# Mutating a nanobody against an anti-anti-sigma factor

The target is an anti-anti-sigma regulatory factor from Bacillaceae, possibly a single domain of it: MVPITKGIAILPLIGEVDTERATLLLEETLKKANELKLSHLLFDLSGVMIVDTMVAHQIFKIVDALGLLGVKTILIGIRPEVAQTMIQLGIDFSKITIEANLEQALLGLNLTIDTLG

The starting binder is a nanobody: QVQLQESGGGLVQAGGSLRLSCTTSGLGDNIIELSWFRQAPGEEREFVGAILLGWGLSDYADSVKGRFTISRDNAKNTFYLQMNSLKTEDTAVYYCAAWEILDLKEGRLNEYWGQGTQVTVSS

The site is mostly helical. It includes target residues from T23 to N34 and from T53 to L69, plus a partly looped stretch from L89 to I96. Numbering is sequential along each chain, with no antibody scheme.

All structures and binding outcomes here are computed predictions, not measurements. Each round tests one mutation in the current lead, the best design so far.

## Round 1: S to T at position 58

Q: Binder S58, in CDR2, only grazes target T53 and H57. What does threonine do here?

A: Predicted binding is improved, and T58 is carried forward. It makes the same faint contacts, so these do not explain the gain.

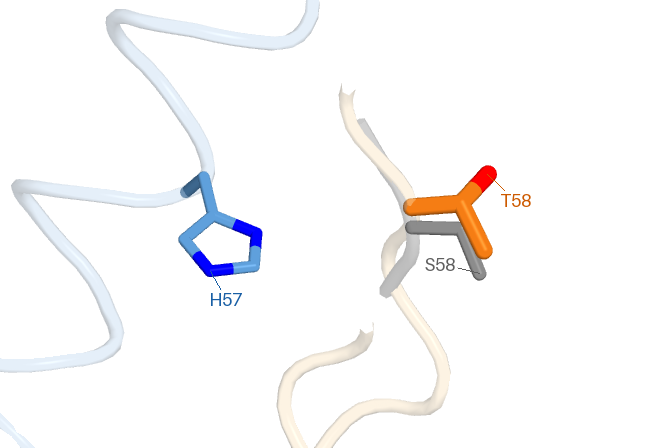
S to T at position 58 beside target H57, with the old side chain gray, the new one orange and target residues blue. Throughout, dashed lines are the polar contacts of just the one model drawn; the text follows the consensus of the predictions, so the two can differ.

## Round 2: L to N at position 57

Q: Binder L57, in CDR2, rests against target A56 and I91. What happens with asparagine?

A: Computed binding goes down sharply, and the variant cannot be placed reliably on the target. A polar amide is probably a poor substitute for leucine among these nonpolar neighbours.

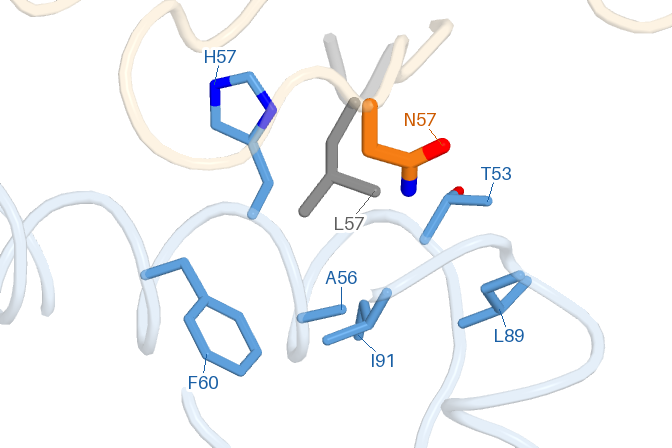
L to N at position 57, overlaid on the earlier pose, with target A56, F60 and I91.

## Round 3: G to Y at position 107

Q: Binder G107, in CDR3, lightly brushes target E27, L30 and K31. How does tyrosine fare?

A: Predicted binding is greatly reduced, and the binding pose becomes uncertain. There may be too little room for a ring, or the loop may need glycine's flexibility.

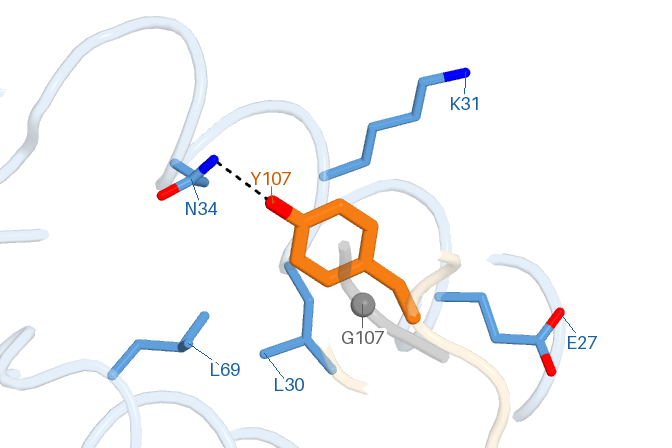
G to Y at position 107, with target E27, L30 and K31.

## Round 4: L to S at position 57

Q: What if serine replaces binder L57, which lies against target A56 and I91?

A: Computed binding drops steeply, with no dependable pose. Like asparagine, serine presumably cannot supply leucine's nonpolar reach.

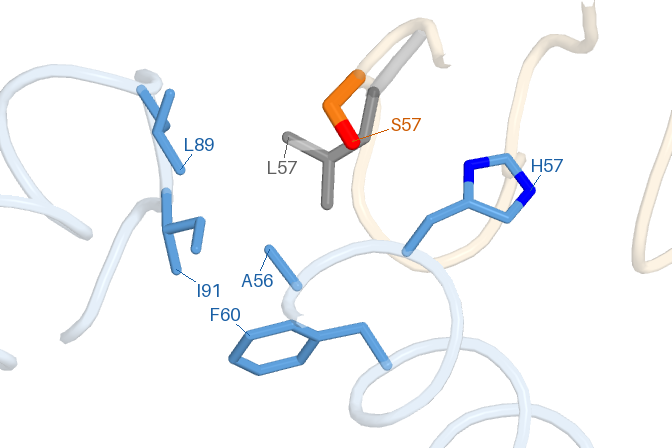
L to S at position 57, overlaid on the earlier pose, with target A56, F60 and I91.

## Round 5: N to R at position 30

Q: Binder N30, in CDR1, just skims target L68. What does arginine change?

A: Computed binding goes up, so R30 joins the current lead. It also only skims L68, leaving the reason unclear.

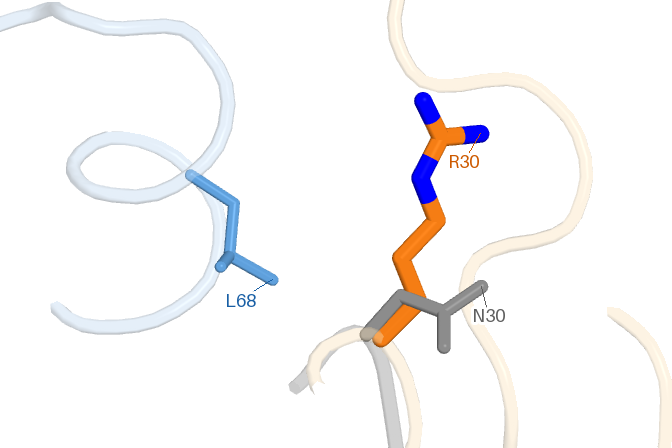
N to R at position 30, near target L68.

## Round 6: G to I at position 107

Q: Binder G107 sits loosely by target E27 and L30. What comes of isoleucine?

A: Predicted binding is reduced. I107 presses against target L30, K31, N34 and L69, and binder I101 reaches target L68. However, binder E33 and K105 lose their packing with target H57 and N34, respectively. The added bulk seems to disturb the surrounding fit.

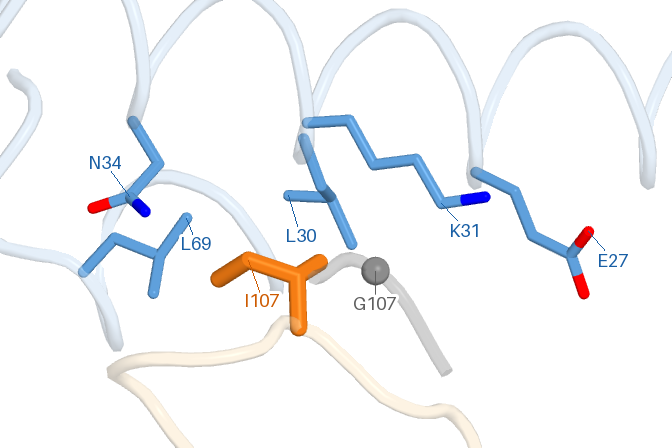
G to I at position 107, with target L30, K31, N34 and L69.

## Round 7: W to F at position 99

Q: Binder W99, in CDR3, leans on target L26 and K61. How does phenylalanine compare?

A: It improves predicted binding and is kept. F99 touches the same two residues. The smaller ring may sit more comfortably between the leucine and the lysine, though the contacts show no difference.

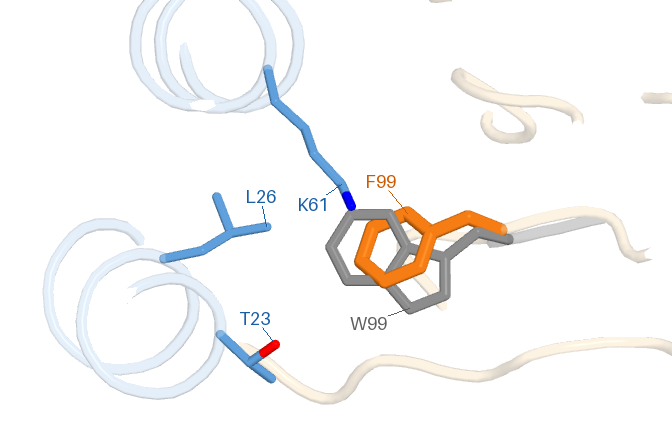
W to F at position 99, with target L26 and K61.

## Round 8: W to S at position 55

Q: Binder W55, in CDR2, lies against target F60, I91, K95 and I96 and hydrogen-bonds to D64. What follows from serine?

A: Computed binding goes down. S55 only grazes target F60 and D64. Binder I32 gains contact with target K61, while binder E33 loses its packing with target H57. The likely cost is the loss of tryptophan's broad nonpolar face and its hydrogen bond.

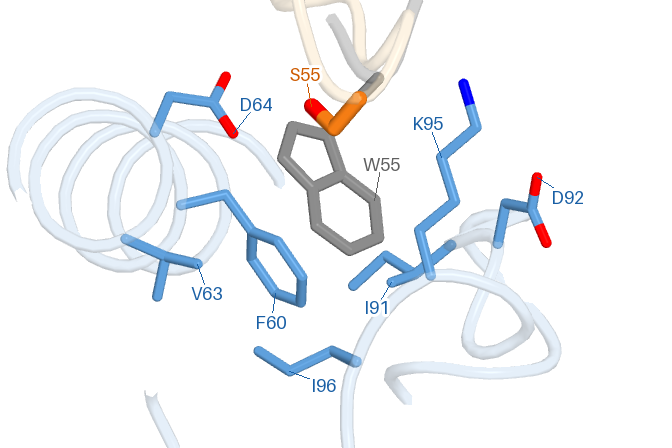
W to S at position 55, with target F60, D64, I91, K95 and I96.

## Round 9: I to N at position 51

Q: Binder I51, in CDR2, makes only glancing contact with target H57. What is the effect of asparagine?

A: Predicted binding is much reduced. N51 keeps that faint contact and binder I32 gains one with target K61, which does not account for the drop. Isoleucine may support CDR2 from within the nanobody, a role that a polar residue fills poorly.

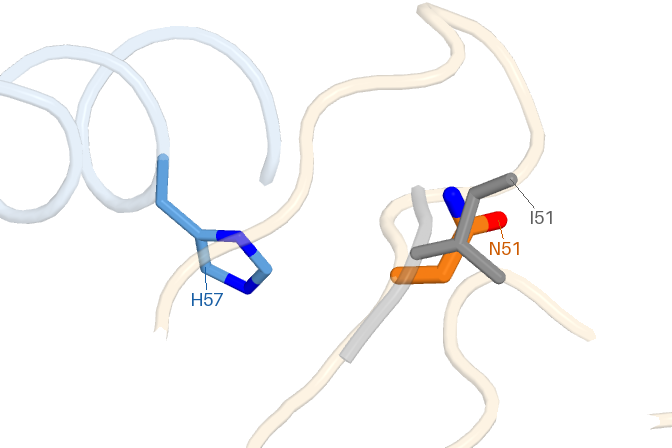
I to N at position 51, near target H57.

## Round 10: G to I at position 107

Q: The current lead now has F99, and its G107 still brushes target E27 and L30. How does isoleucine do in this setting?

A: Computed binding goes down a long way. I107 again meets target L30, K31, N34 and L69, and binder I101 gains target L68. Binder K105 and L109 lose their packing with target N34 and L26, suggesting that CDR3 shifts to make room.

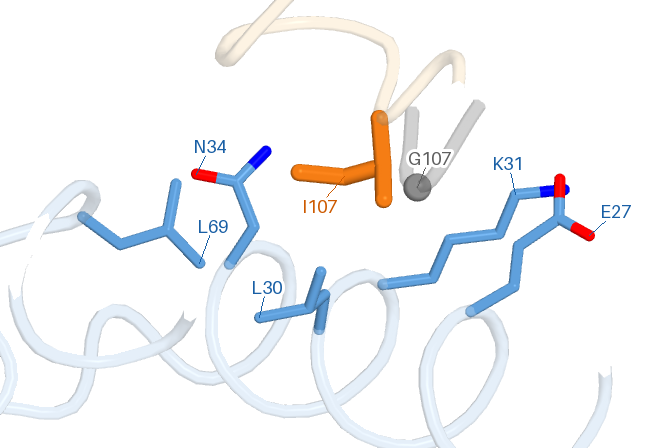
G to I at position 107, with target L30, K31, N34 and L69.

## Round 11: G to R at position 54

Q: Binder G54, in CDR2, hydrogen-bonds through its backbone to target K95. What does arginine bring?

A: Predicted binding is reduced. R54 keeps that bond, adds one to the K95 backbone, and lies against target D64, forming a salt bridge. Binder I32 and I101 also gain contacts with target D64 and L68. These additions do not explain the decline, but the turn may prefer glycine's backbone freedom.

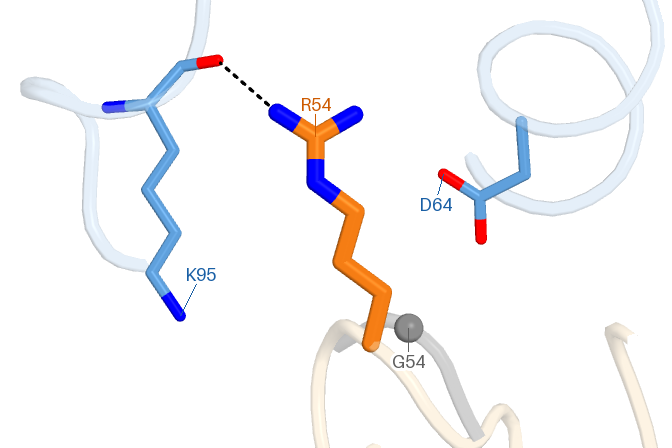
G to R at position 54, with target D64 and K95.

## Round 12: L to R at position 53

Q: Binder L53, in CDR2, has no lasting contact with the target. What happens with arginine?

A: Computed binding goes up, and R53 enters the current lead. It has no persistent target contact either, so any benefit is probably indirect. A charged side chain may suit this spot if it faces solvent.

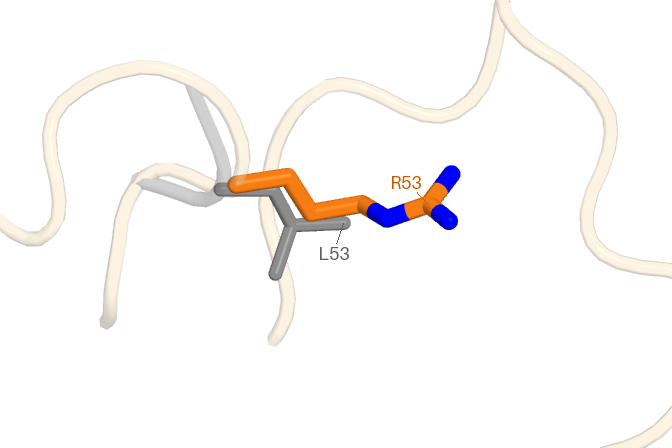
L to R at position 53, with no target residue near enough to draw.

## Round 13: G to I at position 107

Q: With R53 in place, binder G107 lightly touches target E27, L30 and K31. What does isoleucine do now?

A: Predicted binding is reduced. I107 contacts target L30, K31, N34 and L69. Binder I32 and I101 gain target A65 and L68, and the binder's L104 backbone hydrogen-bonds to target N34. Yet binder K105 and L109 again lose their packing with target N34 and L26. Bulk here appears to unsettle CDR3, whatever contacts it adds.

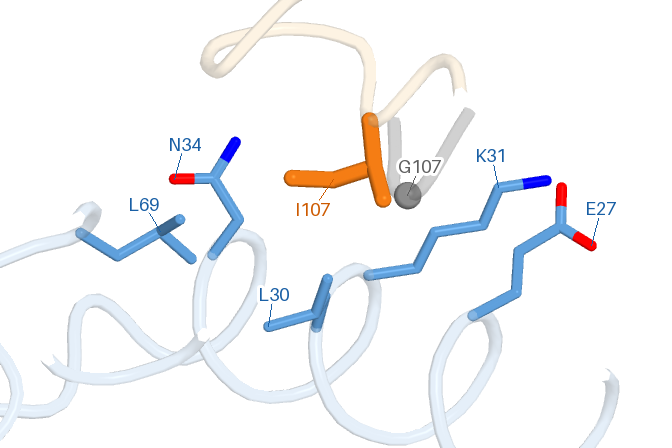
G to I at position 107, with target L30, K31, N34 and L69.

## Round 14: L to V at position 57

Q: In the current lead, L57 nestles against target F60 and I91. How does valine compare?

A: Computed binding falls sharply. V57 instead lies against target H57 and hydrogen-bonds to it through the backbone. Binder W55 gains target V63, while binder L104 loses target L69. Taken with asparagine and serine, this suggests that the position needs leucine's length as well as its nonpolar character.

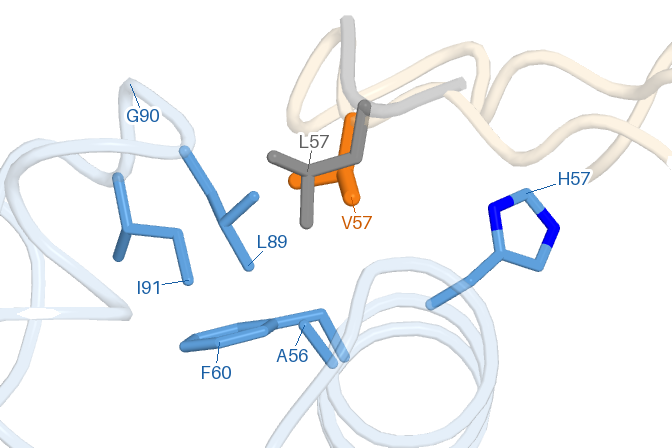
L to V at position 57, with target H57, F60 and I91.

## Round 15: L to I at position 104

Q: Binder L104, in CDR3, sits against target L68 and L69. What does its isomer isoleucine do?

A: Predicted binding is greatly reduced. I104 has the same partners, so the contacts offer no explanation. Branching closer to the backbone may alter the loop or its fit against the two leucines.

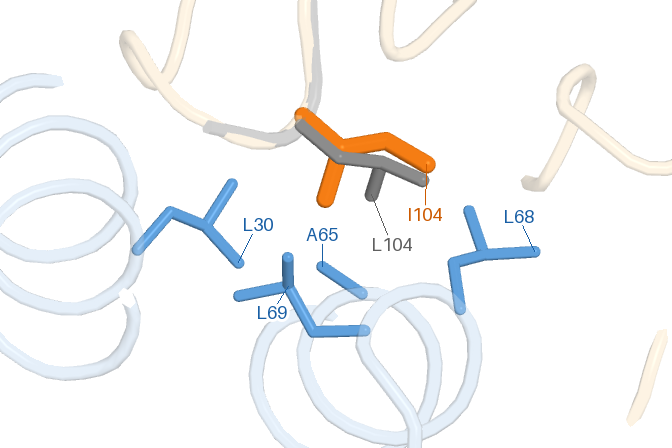
L to I at position 104, with target L68 and L69.

## Round 16: I to L at position 101

Q: Binder I101, in CDR3, rests on target L30 and A65. What is the result with leucine?

A: Computed binding goes down steeply. L101 touches the same pair, so the cause is uncertain, but side-chain shape probably matters here too.

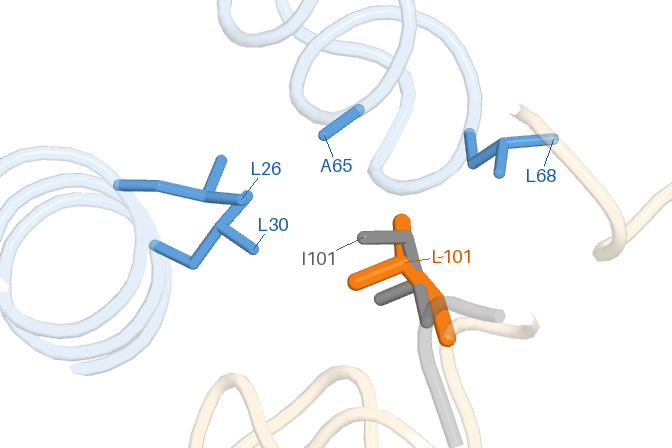
I to L at position 101, with target L30 and A65.

## The final design

The best design overall carries four mutations: N to R at position 30, L to R at position 53, S to T at position 58 and W to F at position 99. Its predicted binding is greatly improved over the start, and its interface is modelled with confidence.

Its sequence is: QVQLQESGGGLVQAGGSLRLSCTTSGLGDRIIELSWFRQAPGEEREFVGAILRGWGLTDYADSVKGRFTISRDNAKNTFYLQMNSLKTEDTAVYYCAAFEILDLKEGRLNEYWGQGTQVTVSS

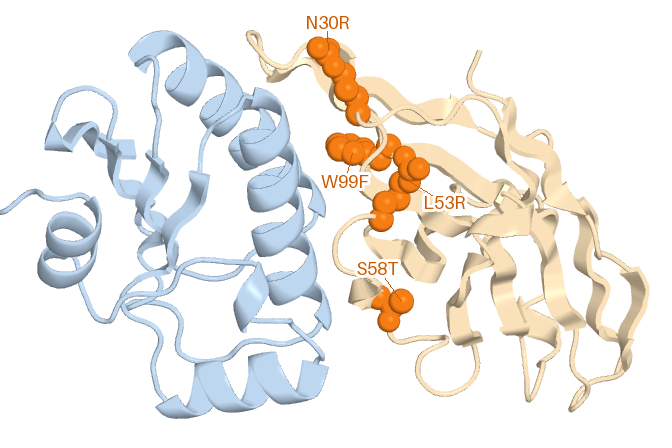
The final complex, with the target pale blue, the binder pale orange and the mutated side chains as orange spheres.

## What this target wants from a binder

The predictions favor nonpolar side chains of particular shapes. In CDR2, binder W55 and L57 cover the target's patch of F60, I91 and I96, with binder L52 alongside. In CDR3, F99 meets target L26 and K61, I101 meets target L30 and A65, and L104 meets target L68 and L69.

Polar contacts complete the modelled interface. Binder E33 pairs with target K61 and H57, binder D59 hydrogen-bonds to target T53 and the M54 backbone, and the binder's K105 backbone bonds to target N34. These binder residues are untested by mutation, as are L52 and the nonpolar contacts I32 and L109.

The predictions also favor keeping the binder's G54, G107 and I51, and using R30, R53 and T58, which touch the target little or not at all. They argue against bulk at positions 54 and 107, polar residues at 51, smaller or polar ones at 55 and 57, and exchanging leucine and isoleucine at 101 or 104. On this target, added contacts alone are a poor guide to predicted binding.